The target was an Rrf2 family transcriptional regulator from Candidatus Glassbacteria, or possibly one domain of it. The binding site was a largely polar surface of helices and loops, with several basic and aromatic side chains.

Target sequence: MLSQTGQYALRAMGRLAAWSEDGKYHLARSISRELGIPQQYLSKVLHALARKGLLDSQRGRQGGFRLSRPAGEISLHEVLDPLEDLSRFEECLLGGIVCSDSRSCVIHDKWGELREKYVSFLKNTKLNQLVISR

Starting 94-residue minibinder: GPPFYDIPFEKMSDEEAERYYREMDREMEQMARNFLREARRRGLGRNPREMREAFEEWLDDHEDDLAARFGNEGLDEVREEMRDMLDELLEELQ

Every structure and outcome here was computed, and none was measured in an assay. Mutated residues belong to the binder, and their contact partners to the target. Each design was compared with the parent sequence, the best found up to that point.

## Design 1

Mutating Phe9 to Ile and Glu77 to Tyr was predicted to weaken binding. Phe9, in a loop, had rested against the target's Thr5, Lys44, Val45, Ala48 and Leu83, while Glu77, in helix 3, had hydrogen bonded to Gln40 and His47. The variant could not be placed reliably, so its contacts offered no explanation.

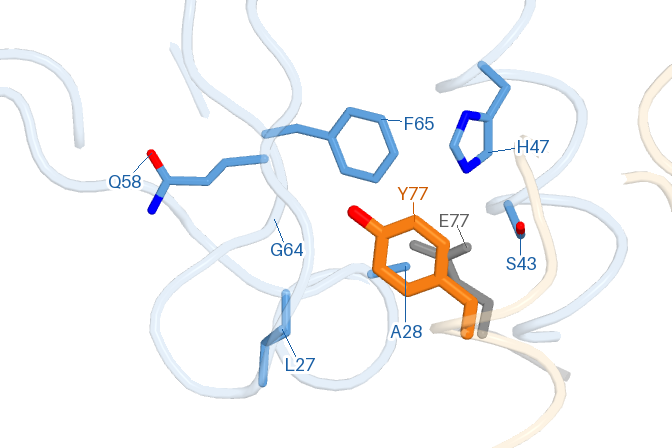
Glu77 to Tyr, laid onto the earlier pose near target Ser43 and His47, with the old side chain gray, the new one orange and target residues blue. In every panel, a dashed line is a polar contact in that particular model; a bond that most other predictions lack is treated as absent in the text.

## Design 2

With Phe4 to Val and Glu18 to Asn, predicted affinity increased greatly. The loop residue Phe4 had only grazed Lys44, and Val made no lasting contact. In helix 1, Asn18 kept the hydrogen bond to Gln4 with a shorter, neutral side chain. Neither change clearly accounted for so large a gain. This design became the parent sequence.

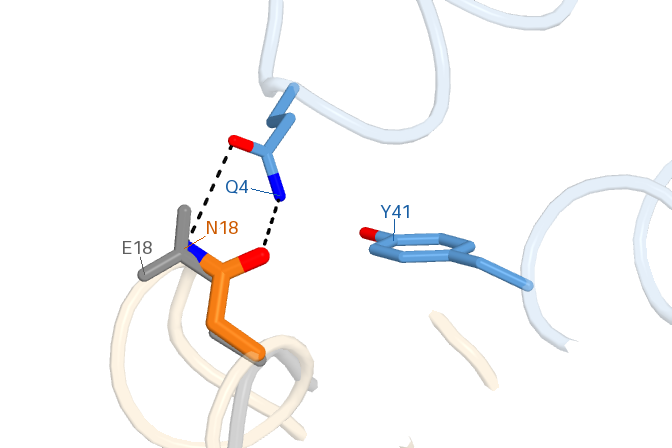
Glu18 to Asn, with target Gln4 and Tyr41.

## Design 3

The combination of Glu73 to Tyr and Glu77 to Met strongly underperformed in silico. Loop residue Glu73 had formed a salt bridge with Arg51, and Glu77 had hydrogen bonded to Gln39, Gln40, Ser43 and His47. In a different pose, Tyr73 bonded to Gln40 and Lys44, while Met77 merely lay against Lys44 and His47. The lost carboxylates had probably helped orient the binder.

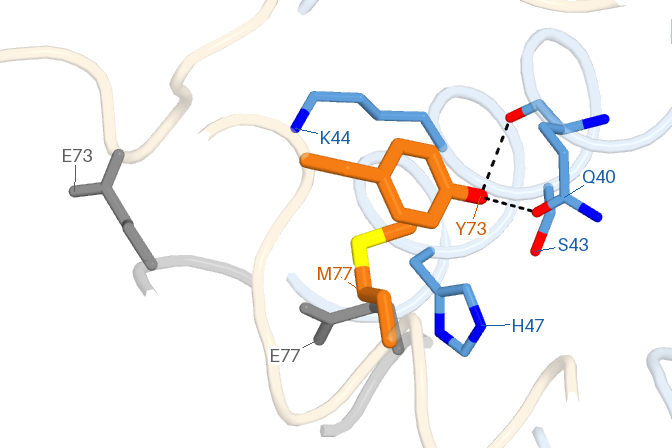
Glu73 to Tyr and Glu77 to Met, with the old binder laid onto the new pose near target Gln40, Ser43, Lys44 and His47.

## Design 4

Predicted binding was reduced by Phe70 to Ile and Glu81 to Arg. Position 70, in helix 2, kept its hydrogen bond to Lys44, which used the binder's backbone. In helix 3, Glu81 had touched Gln39 and hydrogen bonded to Gln40, whereas Arg hardly engaged either. A long cation may have fitted poorly here.

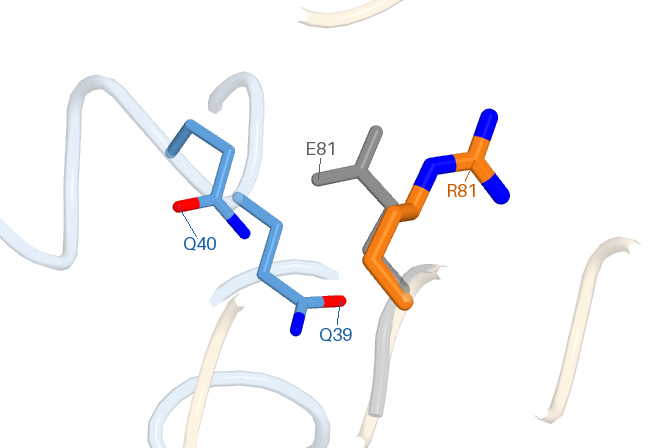
Glu81 to Arg, with target Gln39 and Gln40.

## Design 5

Changing Phe70 to Tyr and Asp84 to Arg was expected to hurt. The backbone bond from position 70 again survived. Asp84, in helix 3, had formed salt bridges with Arg29 and Arg33, and its replacement put a positive charge beside Arg29. Repulsion was a plausible cause, although the binder's Asp76 and Glu81 also lost interactions.

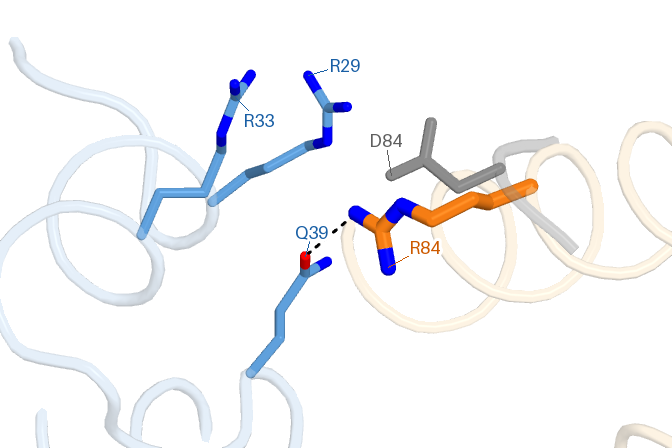
Asp84 to Arg, with target Arg29, Arg33 and Gln39.

## Design 6

Gly74 to Asn with Glu80 to Asp sharply decreased predicted affinity. Loop residue Gly74 had lightly touched Ser43 and His47, and Glu80, in helix 3, had lain against Arg29. The binder adopted another pose, with Asn74 hydrogen bonded to Lys44 and Asp80 paired with Arg59. These new bonds apparently did not compensate for the rearrangement.

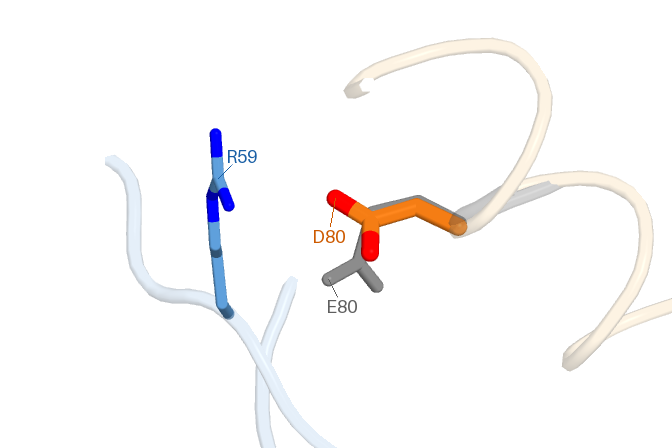
Glu80 to Asp, with the old binder laid onto the new pose near target Arg59.

## Design 7

Asn18 to His and Glu73 to Asp were together predicted to weaken binding considerably. His18 kept the bond to Gln4, added one to Tyr8 and reached Pro38 and Tyr41. Asp73 retained the salt bridge with Arg51 and the contact with His47. The interface looked richer, so the contacts did not explain the loss.

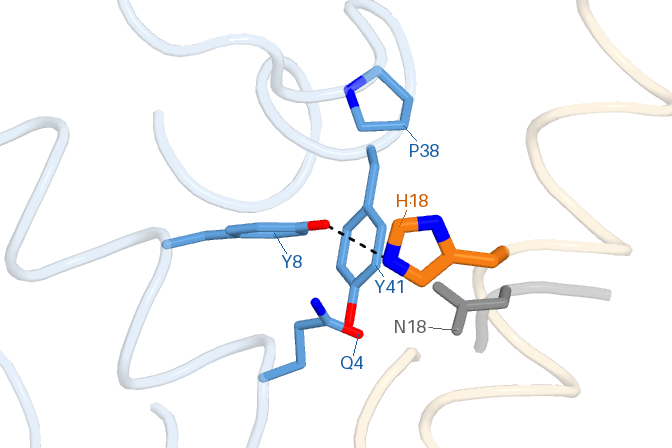
Asn18 to His, with target Gln4, Tyr8, Pro38 and Tyr41.

## Design 8

The design carrying Glu77 to Pro and Val78 to Leu underperformed by a wide margin in silico. Pro77 touched His47 but lost the glutamate's hydrogen bonds, and the pose shifted. Position 78 only brushed Gln40 with either side chain. Proline lacks both a carboxylate and a backbone NH and can distort a helix, making it the likelier cause.

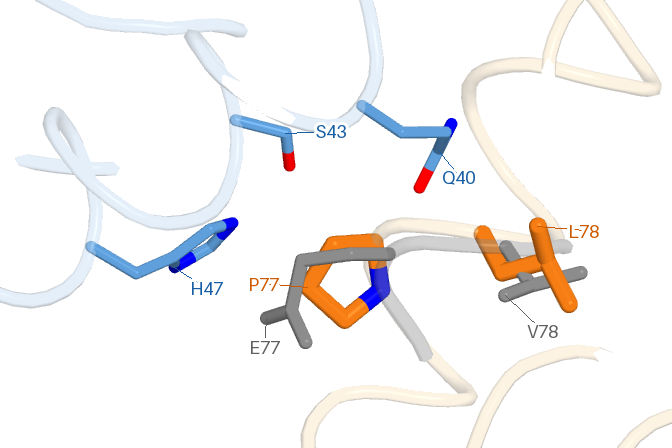
Glu77 to Pro and Val78 to Leu, with the old binder laid onto the new pose near target Gln40, Ser43 and His47.

## Design 9

Predicted affinity decreased with Phe9 to Val and Glu80 to Ser. In this parent sequence Phe9 had touched Thr5, Tyr41, Lys44, Val45 and Leu83, but Val reached only Tyr41. Ser80 lost the contact with Arg29 and found no stable replacement. The pose shifted, letting the binder's Asn18 bond to Tyr8. Either shortened side chain could have been responsible for the decline.

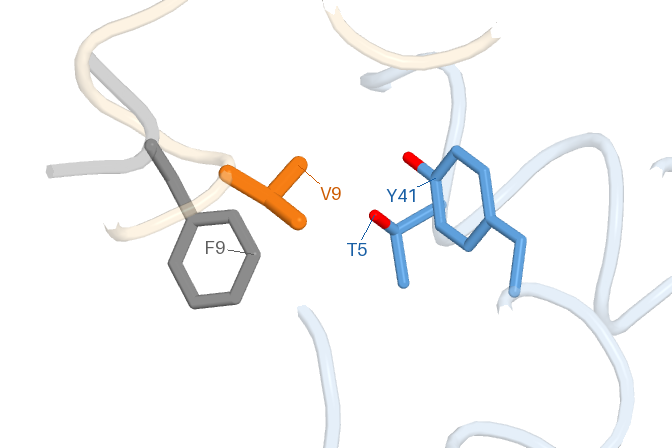
Phe9 to Val, with the old binder laid onto the new pose near target Thr5 and Tyr41.

## Design 10

Exchanging Asp76 to Glu and Glu80 to Asp greatly reduced predicted binding. Asp76, in helix 3, had made a salt bridge with Arg59 and a hydrogen bond to the Gly60 backbone. Glu76 made neither, and in the shifted pose Asp80 left Arg29 to pair with Arg59. Charge was conserved, suggesting that side-chain length mattered.

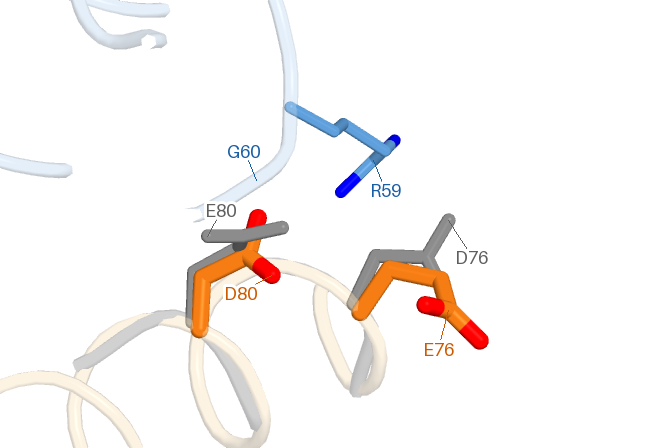
Asp76 to Glu and Glu80 to Asp, with the old binder laid onto the new pose near target Arg59 and Gly60.

## Design 11

Glu73 to Gln, combined with Asp76 to Glu, was expected to hurt badly. The parent residues had formed salt bridges with Arg51 and Arg59, respectively. Neutralizing one and lengthening the other may have disturbed both pairings, but no dependable model of the complex emerged to confirm this.

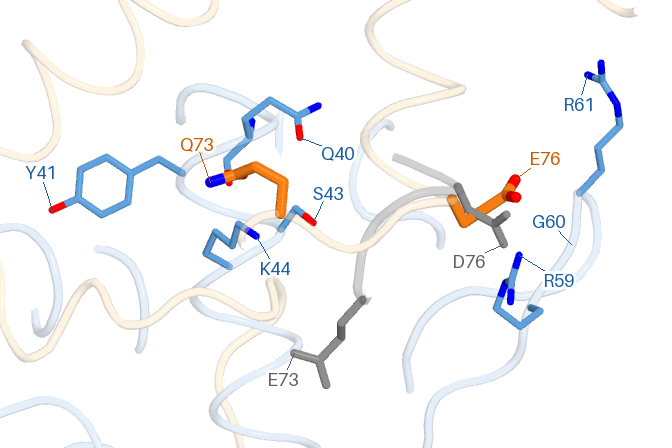
Glu73 to Gln and Asp76 to Glu, laid onto the earlier pose, with target residues including Lys44, Arg59 and Gly60.

## Design 12

Phe9 to Leu with Glu81 to Gly outperformed the parent sequence in silico. Leu9 touched only Tyr41, while Gly81 traded the side-chain bond to Gln40 for a backbone bond to Gln39. As the pose shifted, the binder's Asn18 bonded to Tyr8 and its Tyr21 reached Pro38. Removing the side chain at 81 may have let helix 3 settle closer, though neither mutation was tested alone. This design became the parent sequence.

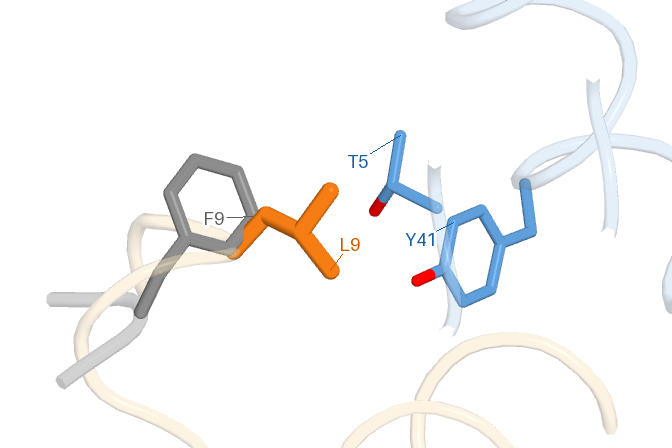
Phe9 to Leu, with the old binder laid onto the new pose near target Thr5 and Tyr41.

## Design 13

In helix 1, Asp14 to Glu and Asp25 to Glu lowered predicted affinity. Glu14 still touched Gln4 but lost the backbone bond to it. Asp25 had hydrogen bonded to the backbone of Gln39 and Gln40, whereas Glu25 only leaned on Gln40. The shorter acids probably suited the spacing better, since the binder also slid away from Tyr8 and Pro38.

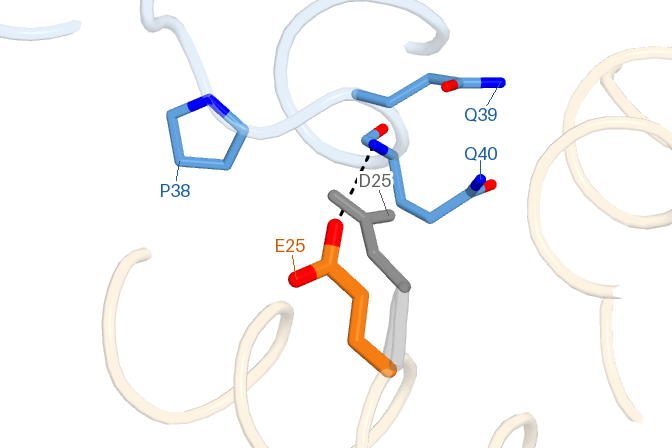
Asp25 to Glu, with target Pro38, Gln39 and Gln40.

## Design 14

Predicted binding fell steeply with Arg22 to Lys and Glu80 to Met. Lys22, in helix 1, preserved the contact with Pro38. Glu80 had hydrogen bonded to His47 in the new parent sequence, but Met only skimmed His47, Gln58 and Gly64. The binder's Gly81 also lost its bond to Gln39, suggesting that the glutamate had helped position helix 3.

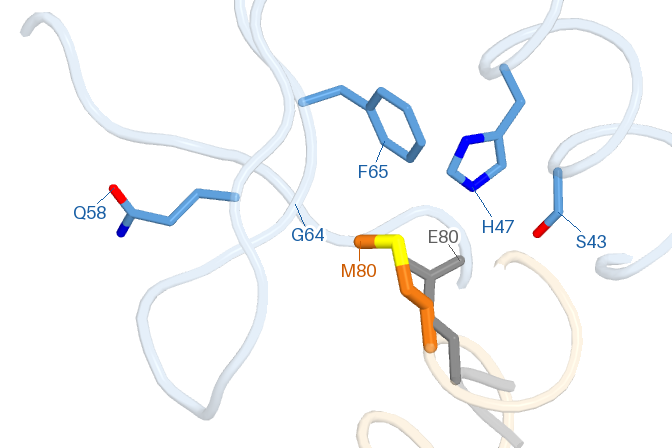
Glu80 to Met, with target Ser43, His47, Gln58, Gly64 and Phe65.

## Design 15

Mutating Arg22 to Asn and Asp84 to Leu was predicted to weaken binding. Asn22 no longer reached Pro38. Asp84 had lain against Leu27 and Arg29, and Leu kept only Arg29 as the pose shifted. Lost reach at 22 or lost negative charge beside that arginine could have contributed.

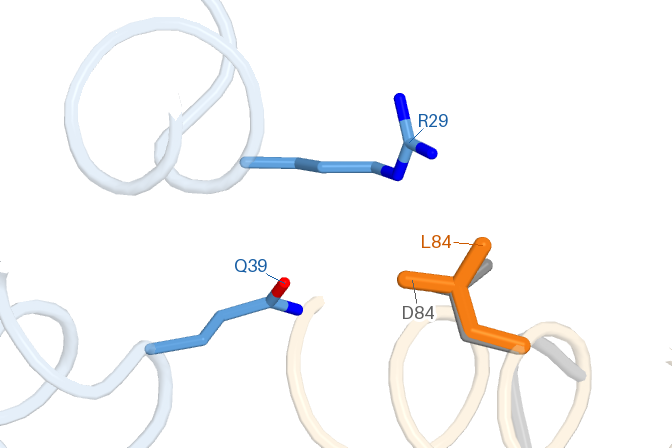
Asp84 to Leu, with the old binder laid onto the new pose near target Arg29 and Gln39.

## Design 16

The pair Asp76 to Asn and Glu88 to Arg underperformed in silico. Asp76 by now touched Arg59 only lightly, as did Asn. Glu88, in helix 3, had formed salt bridges with Arg29 and Arg33, but Arg88 made no persistent contact in the shifted pose. The charge reversal was the more likely cause.

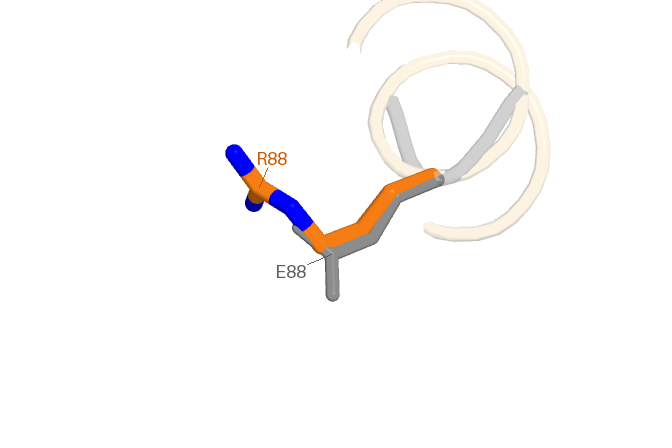
Glu88 to Arg, with the old binder laid onto the new pose and no target residue close enough to draw.

## Design 17

Asp14 to Glu together with Arg22 to Lys decreased predicted affinity substantially. Glu14 again lost the backbone bond to Gln4, and this time Lys22 lost Pro38. The pose shifted, and the binder's Asn18 and Asp25 released Tyr8 and Gln39. These conservative changes seemed to displace helix 1 as a whole.

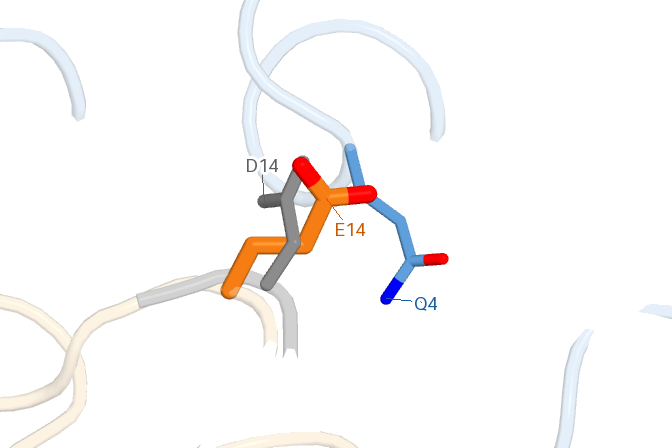
Asp14 to Glu, with the old binder laid onto the new pose near target Gln4.

## Design 18

Introducing Met28 to Tyr and Asp87 to Trp was expected to hurt considerably. Position 28, in helix 1, remained against Gln40. Asp87, in helix 3, had touched Arg61, whereas Trp lay against Gly60. A bulky neutral ring may have suited this basic loop less than an acid, but the contacts did not explain the size of the loss.

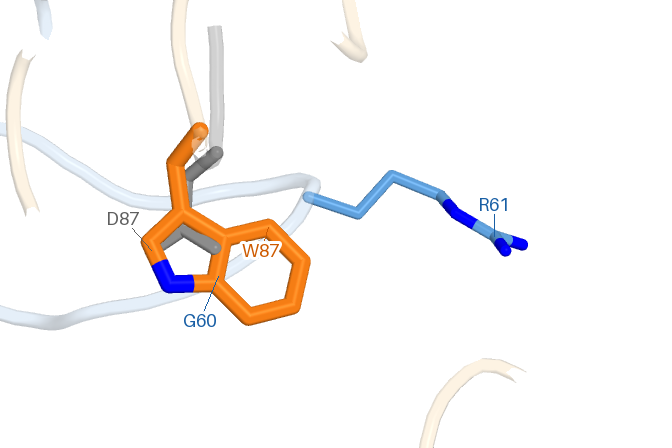
Asp87 to Trp, with the old binder laid onto the new pose near target Gly60 and Arg61.

## Design 19

With Leu9 to Phe and Glu80 to Lys, predicted binding was greatly reduced. Phe9 regained broad contact with Thr5, Lys44, Val45, Ala48 and Leu83 while keeping Tyr41. Lys80 lost the bond to His47, turning to Leu27 and the Gly60 backbone, and the binder's Gly81 released Gln39. These losses echoed Design 14 and pointed toward position 80, without proving it.

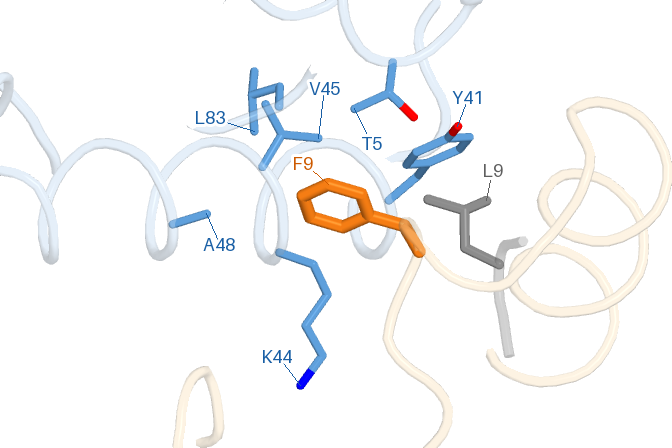
Leu9 to Phe, with target Thr5, Tyr41, Lys44, Val45, Ala48 and Leu83.

## The final design

Design 12 was the best overall, with a confidently modelled interface and much higher predicted affinity than the start. It carried Phe4 to Val, Phe9 to Leu, Glu18 to Asn and Glu81 to Gly.

Final sequence: GPPVYDIPLEKMSDEEANRYYREMDREMEQMARNFLREARRRGLGRNPREMREAFEEWLDDHEDDLAARFGNEGLDEVREGMRDMLDELLEELQ

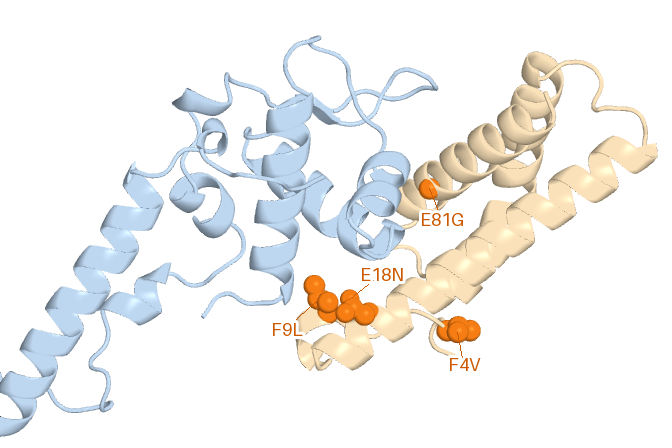
The final complex, with the target pale blue, the binder pale orange and side chains that differ from the start as orange spheres.

The predictions favored a binder that gripped the target's Pro38 to Tyr41 segment with helices 1 and 3. In helix 1, short polar side chains suited the site: Asp14 at target Gln4, Asn18 at Gln4 and Tyr8, and Asp25 at the backbone of Gln39 and Gln40. The binder's aromatic Tyr21 and long Arg22 covered target Pro38, while its Leu9 and Ala17 met Tyr41.

In helix 3, the favored pattern was Glu77 and Glu80 toward target His47, Gly81 beside Gln39, and acids at 84 and 88 facing the Arg29 and Arg33 patch. Every design that replaced Glu77 or Glu80 underperformed in silico, as did those that altered the binder's acids at 73, 76 or 87.

The predictions argued against placing positive charge opposite the target's arginines, replacing the binder's hydrogen-bonding acids with hydrophobic residues, and treating Asp and Glu as interchangeable. Additional contacts alone did not ensure better predicted binding. Because mutations always came in pairs, each preference for a single position remained an inference.